Side-chain swaps in a minibinder against a pleiotropic regulatory locus 1-like protein

The starting design is a 64-residue minibinder that lays a strand, a helix and a basic tail against a eukaryotic protein, pleiotropic regulatory locus 1-like. All structures and binding outcomes here are computed, with no experiment behind them.

Target sequence: MVMQVISGHLGWVRSVAFDPSNNWFCTGSADRTIKIWDVASGRLKLTLTGHIEQIRGLAVSSKHTYMFSAGDDKQVKCWDLEQNKVIRSYHGHLSGVYCLALHPTIDILLTGGRDSVCRVWDIRTKMQIFALSGHDNTVCSVFTRPTDPQIVTGSHDTTIKFWDLRYGKTMSTLTHHKKSVRAMAPHPKEHSFASASADNIKKFSLPKGEFLHNMLSQQKTIINTMAVNEDGVMATGGDNGSLWFWDWRSGHNFQQAQTIVQPGSLDSEAGIYALAYDVTGTRLISCEADKTIKMWKEDETATEQTHPLNFKPPKDIRRF

Starting design: PKFSVYEDPDGDKFLFANLSDDDDDGDLSDAEIKRRILQRLREFFEMLDKLIASGTIPRYRRRR

In silico complex, binder last:
């Protein structure tokens, strides 16, 4: 497993998103900046400033040269990457915004946060289309898919809610978790998603939301983030710095890794706050409390002697 | 047309839409703009259902 450590942020790295062409990725931090990095070299290309609190959500448009950010300052911003400037702001959240997602085919933006509301915005007009109320605590995860008129939200209130995107109404509420839901990840091709709480990781069907099974092991930490590639390799990042890899279909944990806190950092800064696979699914980015970004990739010529486990995804991950 | 069908590199097809047109923004109130957005959102999913029924766009993608 080849690991590259990328430094430059001056605070916790909280969020990450990849460019759809796989040329760059962006990270948001507690240092109130967004940084854009070259995928191939890991070099910093640009720093964007404008938020006055930490940045918890990022999304990159595939249709336009736009990037979207959301932060603890209640601000949701659209950046024009040709001008490197904020061109739109979406106003209405009453507290910090924790999560952000773009609909893949319609020009709408989904945001959720501490005001317990998921808000749906038209990108061009900045009009709030819906305020999805019903959660009792922070909405920390949101996603949608092009195949179904639904929005899925996960909350610290221990529930997952399905909403009808056509009318802005609750369709169903999933109450299977006993602890706060802190992360969700849909499979990119299969019709299911996983959700994580401190108890366990559960899988549910889409679009119906039927419980499928628990993942077969317990990571025994708060799971802050999850990512899934097309080959069915799910990565989960723990508040204790653990990084576990799971086979989606079997539910089996097949690798366990631990991040190494940057030299000079406190041991308490071991947490992983965000994970993302690149567009090919062969590279994994971890965003960490030690102010670093780490790139994980299988490399048959390298051995991670300070970690007890090398990442070894299913052989199909070779889609490059 | 206000909707477009695109094909990705894997051969999967998707319906795309903008919910509003800049040409229509003239003297419309915020309430009327929102009404038009909601109408087009509903029209989008009606068209998507039609294209799925015709087989142009598969709704469920359980492959391999």
């Amino acid at each position: 497993m080849v690991m590259q450590v990328i430094s430059g942020h001056l605070g916790w790295v909280r969020s990450v998103a990849f460019d759809p062409s796989n040329n760059w990725f962006c990270t948001g931090s507690a240092d109130r900046t967004i940084k854009i990095w070259d995928v191939a070299s890991g070099r910093l290309k640009l720093t964007l400033t404008g938020h006055i609190e930490q940045i918890r959500g990022l999304a990159v448009s595939s249709k336009h040269t736009y990037m979207f950010s959301a932060g603890d300052d209640k601000q949701v911003k659209c950046w024009d990457l040709e001008q490197n400037k904020v061109i739109r702001s979406y106003h209405g959240h009453l507290s910090g915004v924790y999560c952000l997602a773009l609909h893949p085919t319609i020009d709408i933006l989904l945001t959720g946060g501490r005001d317990s509301v998921c808000r749906v915005w038209d990108i061009r007009t900045k009009m709030q289309i819906f305020a999805l109320s019903g959660h009792d605590n922070t909405v920390c995860s949101v996603f949608t898919r092009p195949t179904d008129p639904q929005i899925v939200t996960g909350s610290h209130d221990t529930t997952i809610k399905f909403w009808d995107l056509r009318y802005g109404k609750t369709m169903s509420t999933l109450t299977h978790h006993k602890k706060s839901v802190r992360a969700m990840a849909p499979h990119p091709k299969e019709h299911s998603f996983a959700s994580a709480s401190a108890d366990n990781i559960k899988k549910f069907s889409l679009p119906k939301g039927e419980f499928l099974h628990n993942m077969l092991s317990q990571q025994k930490t708060i799971i802050n983030t999850m990512a899934v590639n097309e080959d069915g390799v799910m990565a989960t990042g723990g508040d204790n710095g653990s990084l576990w890899f799971w086979d989606w279909r079997s539910g089996h944990n097949f690798q366990q890794a631990q991040t190494i806190v940057q030299p000079g950092s406190l041991d308490s800064e071991a947490g992983i706050y965000a994970l993302a696979y690149d567009v090919t699914g062969t590279r994994l980015i971890s965003c960490e409390a030690d102010k670093t970004i780490k790139m994980w990739k299988e490399d048959e010529t390298a051995t991670e002697q300070t970690h007890p486990l090398n990442f070894k995804p299913p052989k199909d991950i070779r889609r490059f | 047309p206000k909707f477009s069908v695109y094909e990705d590199p894997d051969g999967d097809k998707f319906l795309f839409a903008n919910l509003s047109d800049d040409d229509d923004d003239g003297d419309l109130s915020d309430a009327e703009i929102k009404r038009r957005i909601l109408q087009r959102l509903r029209e989008f999913f009606e068209m998507l259902d039609k294209l799925i029924a015709s087989g142009t766009i598969p709704r469920y993608r359980r492959r391999r």

The binder's second strand forms backbone hydrogen bonds with target Thr105 and Asp107, and the acidic loop after it meets Arg124. The helix covers target Ile106, Met127, Ile129, Phe130 and Leu165, while the tail lies near Lys189 and His191. Each step alters the best design so far, called the parent. Swapped residues are always the binder's, and their contact partners are the target's.

The first step puts leucine in place of Phe44 and lysine in place of Arg59, and predicted binding is a step backward from the parent. Leu44, on the helix, still touches Ile106, but the binder shifts and its Phe45 loses that residue. Lys59 gives up arginine's faint contact with Thr147 and Asp148. Poorer coverage of Ile106 may be the cost, though the swaps are not separated.

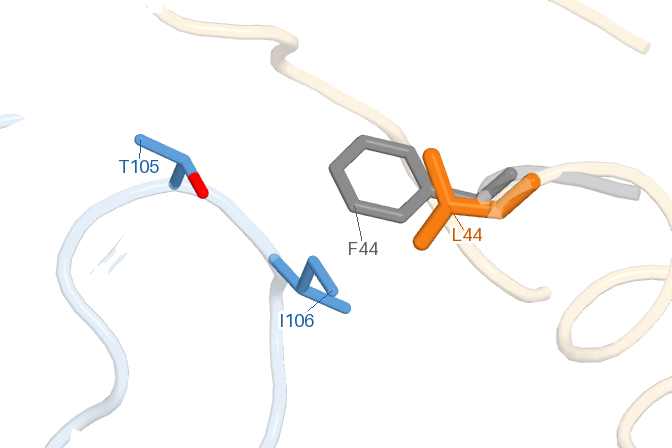
Leucine in place of Phe44 near target Thr105 and Ile106, with the old side chain gray, the new one orange and target residues blue. The close-ups each come from a single predicted structure, whose polar contacts are dashed; a bond that most other predictions lack is treated as absent in the text.

The variant with asparagine in place of Leu48 is set against the parent, and its predicted binding is about the same. This helix position grazes Pro146 before and Thr147 after, so it probably buries too little for polarity to matter. The parent stays.

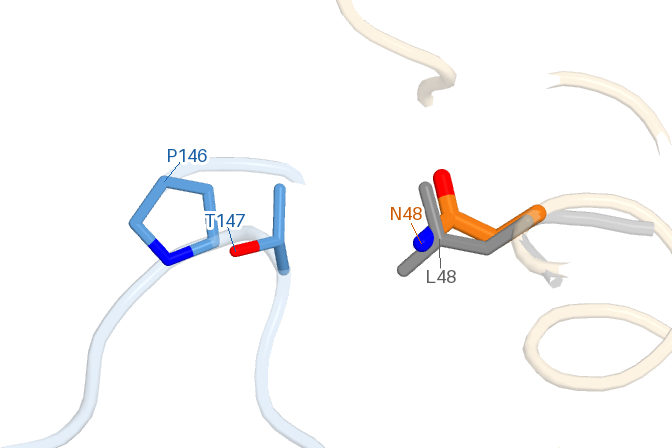
Asparagine in place of Leu48, with target Pro146 and Thr147.

With tryptophan in place of Arg61, the binder is predicted to perform like the parent. In the tail, arginine sits near the like-charged Lys189 and hydrogen-bonds with His191 through a backbone group. Tryptophan loses both the repulsion and the bond and spreads over Pro146, Thr147, Lys189 and His191. The broader contact brings no net gain and is not kept.

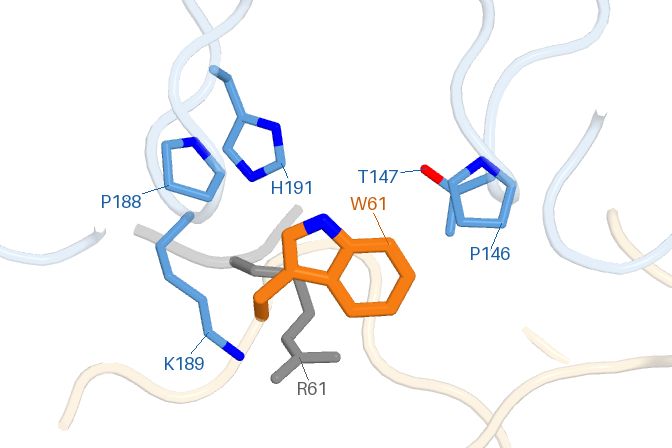
Tryptophan in place of Arg61, with target Pro146, Thr147, Lys189 and His191.

Between the parent and a variant with threonine in place of Arg61, the prediction favors neither. The binder shifts, and threonine loses His191 and only brushes Lys189. Side-chain size at this position appears to matter little.

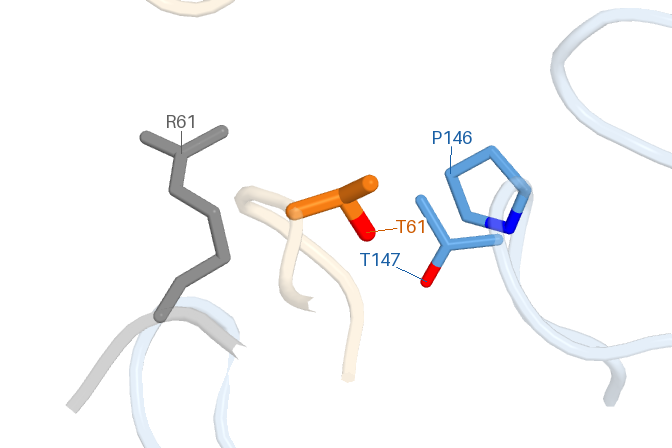
Threonine in place of Arg61 near target Pro146 and Thr147, with the old binder laid onto the new pose.

Introducing tryptophan in place of Phe14, arginine in place of Leu38 and tyrosine in place of Phe44 is predicted to favor complex formation. Trp14, on the second strand, keeps the contacts with Thr105 and Pro146. Arg38 stays against Phe130 and adds a hydrogen bond to the Ile129 backbone, while Tyr44 stays against Ile106 and adds one to Thr105. Adding polar bonds while preserving packing plausibly helps, but no single swap can be credited. All three enter the new parent.

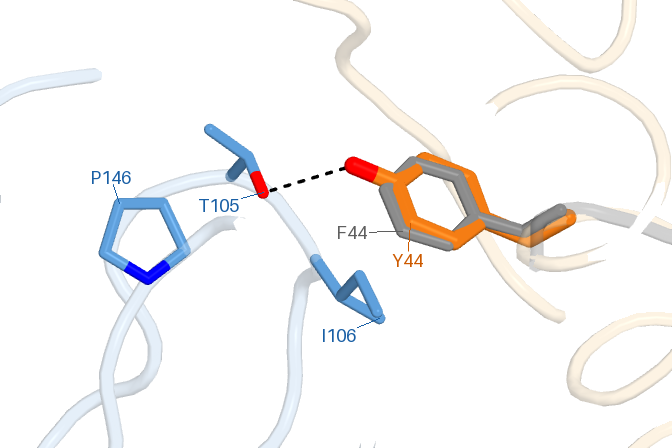
Tyrosine in place of Phe44, with target Thr105, Ile106 and Pro146.

In predicted binding, serine in place of Asp22 with lysine in place of Arg42 is neither a gain nor a loss. Loop position 22 only skims Arg124 in either form. On the helix, Lys42 retains Tyr167 but loses Arg166, a contact that seems dispensable here. Neither swap is kept.

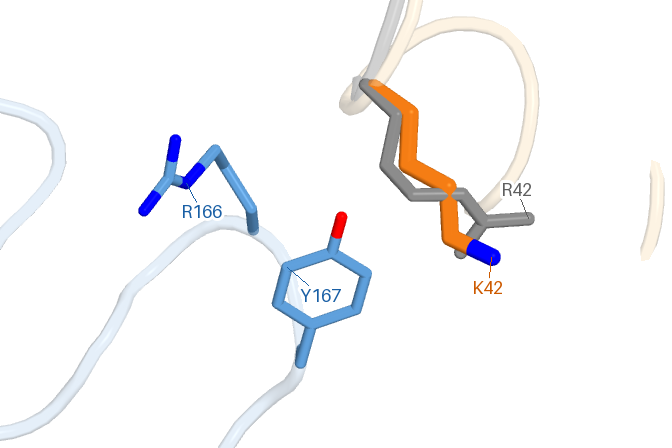
Lysine in place of Arg42, with target Arg166 and Tyr167.

The variant with proline in place of Arg61 is compared with the parent, and its modelled binding is superior. Arginine in this parent just reaches Lys189, and proline just reaches Thr147, so contacts do not explain the gain. Proline may restrain the tail's backbone in a way that tryptophan and threonine, tried on the earlier parent, cannot. Pro61 is carried forward.

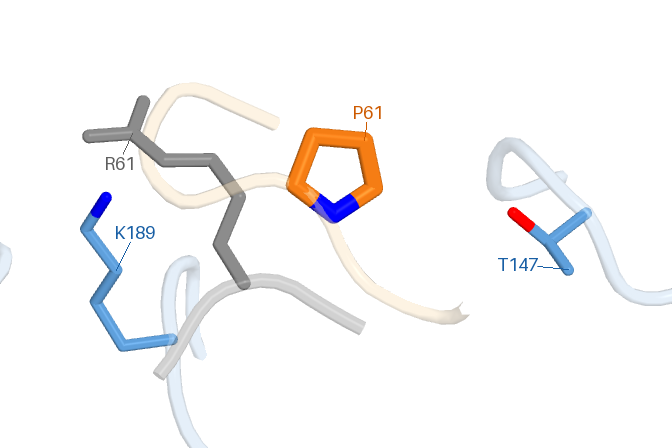
Proline in place of Arg61, with target Thr147 and Lys189.

With arginine in place of Asn18, aspartate in place of Ser20 and asparagine in place of Tyr44, the binder is predicted to underperform the parent. Arg18 brings positive charge against Arg124. Asp20 forms a salt bridge with Arg124, but gives up serine's hydrogen bonds and sits near the like-charged Asp122. Asn44 still touches Ile106 but loses the bond to Thr105. Any of these could contribute, and all are dropped.

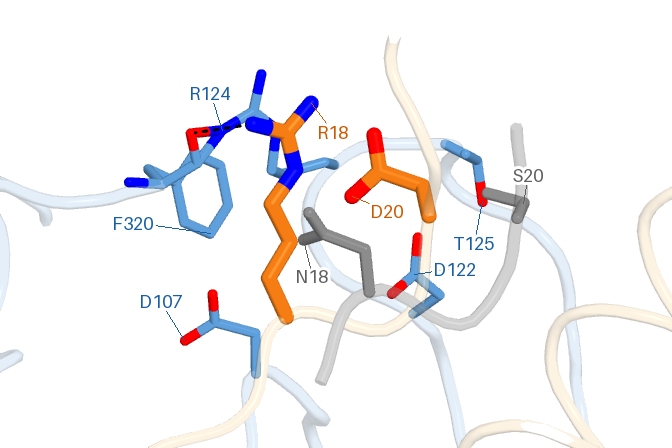
Aspartate in place of Ser20 and arginine in place of Asn18, with target Asp107, Asp122, Arg124 and Thr125.

Between the parent and a variant with glutamate in place of Leu41 and glutamine in place of Arg59, the prediction favors the parent by a wide margin. The variant cannot be placed reliably on the target. In the parent, Leu41 nestles against Ile106, Phe130 and Leu165, and Arg59 shares a backbone hydrogen bond with Thr147. Burying a carboxylate in that nonpolar patch is the likelier problem, although Gln59 may contribute.

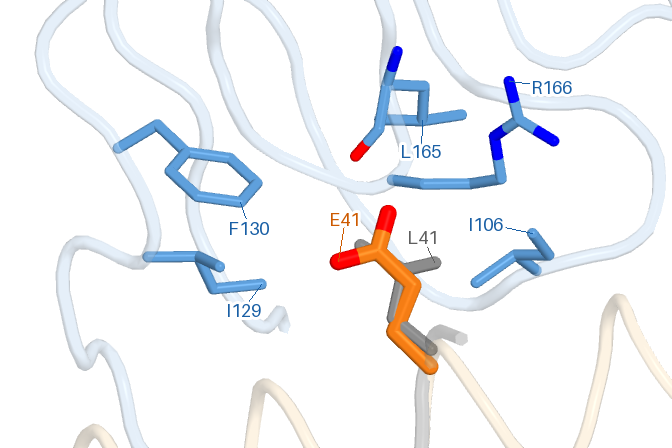
Glutamate in place of Leu41 near target Ile106, Phe130 and Leu165, with the variant laid onto the earlier design's pose.

Aspartate in place of Asn18 likely leaves complex formation unaffected in the model. Asparagine makes only glancing contact with Asp107. Aspartate forms a salt bridge with Arg124 but lies close to Asp107 and Asp122, so attraction and repulsion may cancel. The parent is unchanged.

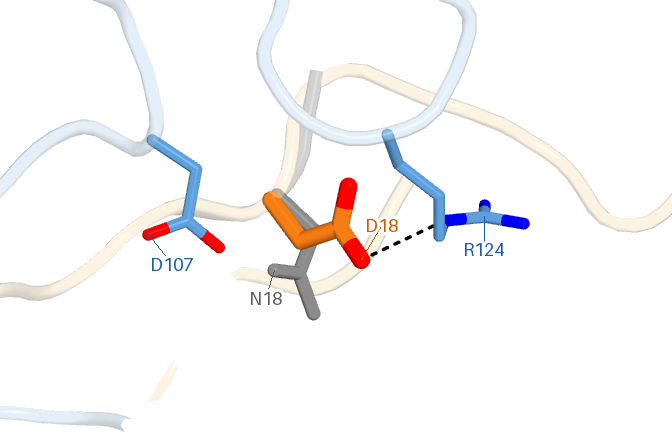
Aspartate in place of Asn18, with target Asp107 and Arg124.

In predicted binding, aspartate in place of Asn18 with alanine in place of Asp21 is an improvement over the parent. Asp18 has the same charged neighbors as before, while position 21 loses its backbone hydrogen bond with Arg124, and binder Arg38 gains packing against Ile129. Since Asp18 alone is neutral, Ala21 makes the difference, at least in this pairing. The contacts offer no clear reason, though removing a charge may ease crowding in the acidic loop. Both swaps are carried forward.

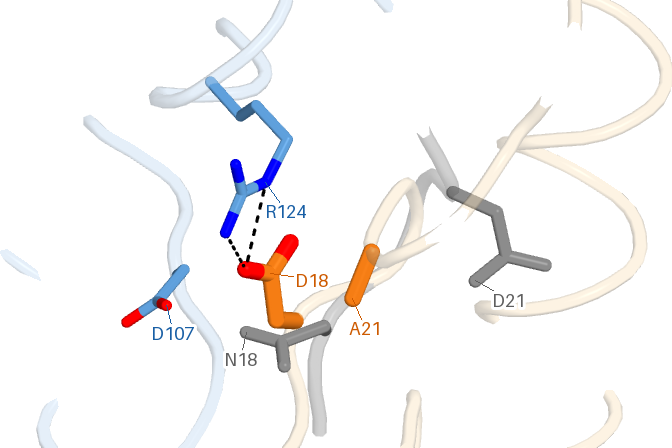
Aspartate in place of Asn18 and alanine in place of Asp21, with target Asp107 and Arg124.

The variant with asparagine in place of Ala17 and tryptophan in place of Arg42 is set against the parent, and its predicted binding is far inferior. Asn17 keeps the backbone pairing with Thr105, but the pairing with Asp107 gives way to a side-chain bond, and binder Asp18 loses its salt bridge. Trp42 touches Arg166 and Tyr167 as arginine does. A disturbed strand edge is a plausible cause, but Trp42 is not cleared.

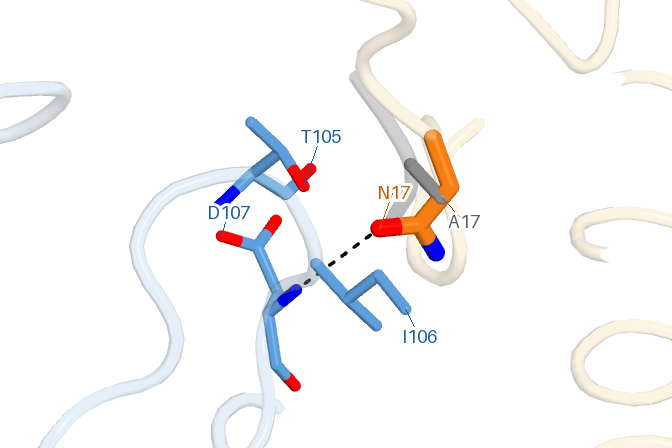
Asparagine in place of Ala17, with target Thr105, Ile106 and Asp107.

With arginine in place of Trp14, serine in place of Asp18 and alanine in place of Glu46, the binder is expected to underperform the parent. Arg14 only grazes Thr105 and Thr147, whereas tryptophan rests on Thr105 and Pro146. Ser18 loses the salt bridge along with the nearby repulsions, and helix position 46 has no lasting contact either way. Since asparagine and aspartate are equivalent at position 18 earlier, the lost aromatic packing is the stronger suspect. The parent stands.

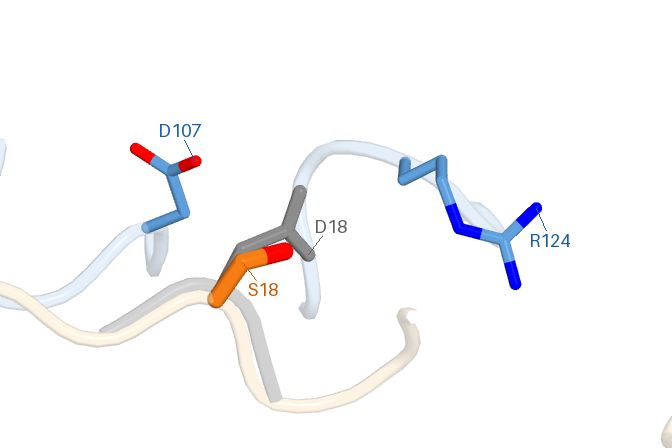
Serine in place of Asp18, with target Asp107 and Arg124.

Between the parent and a variant with leucine in place of Ala17 and glutamate in place of Leu41, the prediction strongly favors the parent. No dependable binding arrangement emerges. Glu41 is common to both variants that behave this way, which implicates charge in the nonpolar patch. Leu17 may also crowd the strand where alanine fits against Ile106.

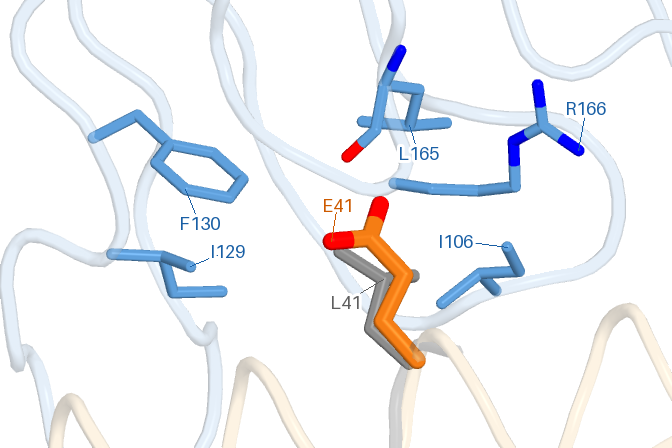
Glutamate in place of Leu41 near target Ile106, Phe130 and Leu165, with the variant laid onto the earlier design's pose.

Lysine in place of Tyr6 is predicted to leave complex formation essentially unchanged. Neither residue, on the first strand, makes sustained contact with the target, and the swap is not kept.

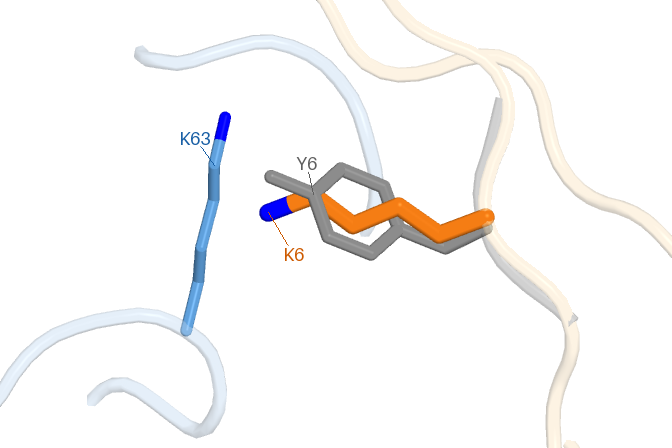
Lysine in place of Tyr6, with target Lys63.

The best design overall carries Trp14, Asp18, Ala21, Arg38, Tyr44 and Pro61. It is predicted to bind far better than the starting design, with a confidently modelled interface.

Final design: PKFSVYEDPDGDKWLFADLSADDDDGDLSDAEIKRRIRQRLREYFEMLDKLIASGTIPRYPRRR

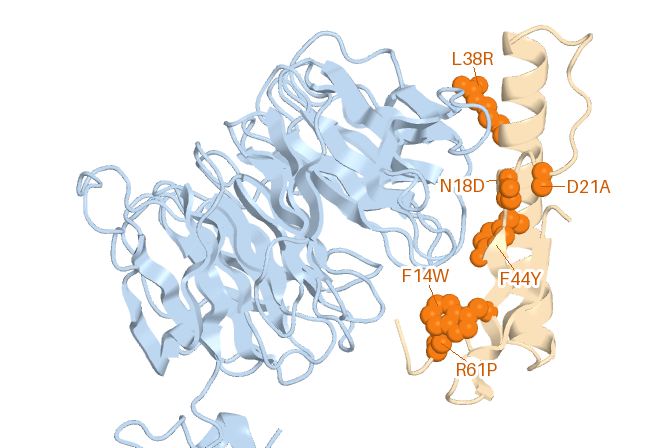
The whole final complex, with the target pale blue, the binder pale orange and side chains that differ from the start as orange spheres.

For this target, the predictions favor a nonpolar core, with binder Leu41 against Ile106, Phe130 and Leu165, flanked by Ile37 and Phe45, which are never varied. They favor a small residue at position 17, pairing its backbone with target Thr105 and Asp107, and an aromatic at 14 over Thr105 and Pro146. Beside the core, side chains that both pack and hydrogen-bond appear suitable, namely Tyr44 toward Thr105 and Arg38 toward Ile129. These preferences rest on combined swaps. Proline at 61 helps on its own, and alanine at 21 helps alongside Asp18, while positions 6, 22 and 48 tolerate the changes tried. The predictions argue most strongly against charge at 41 and larger residues at 17, and more tentatively against losing the rings at 14 and 44 or placing like charges beside target Asp122 and Arg124 without compensation.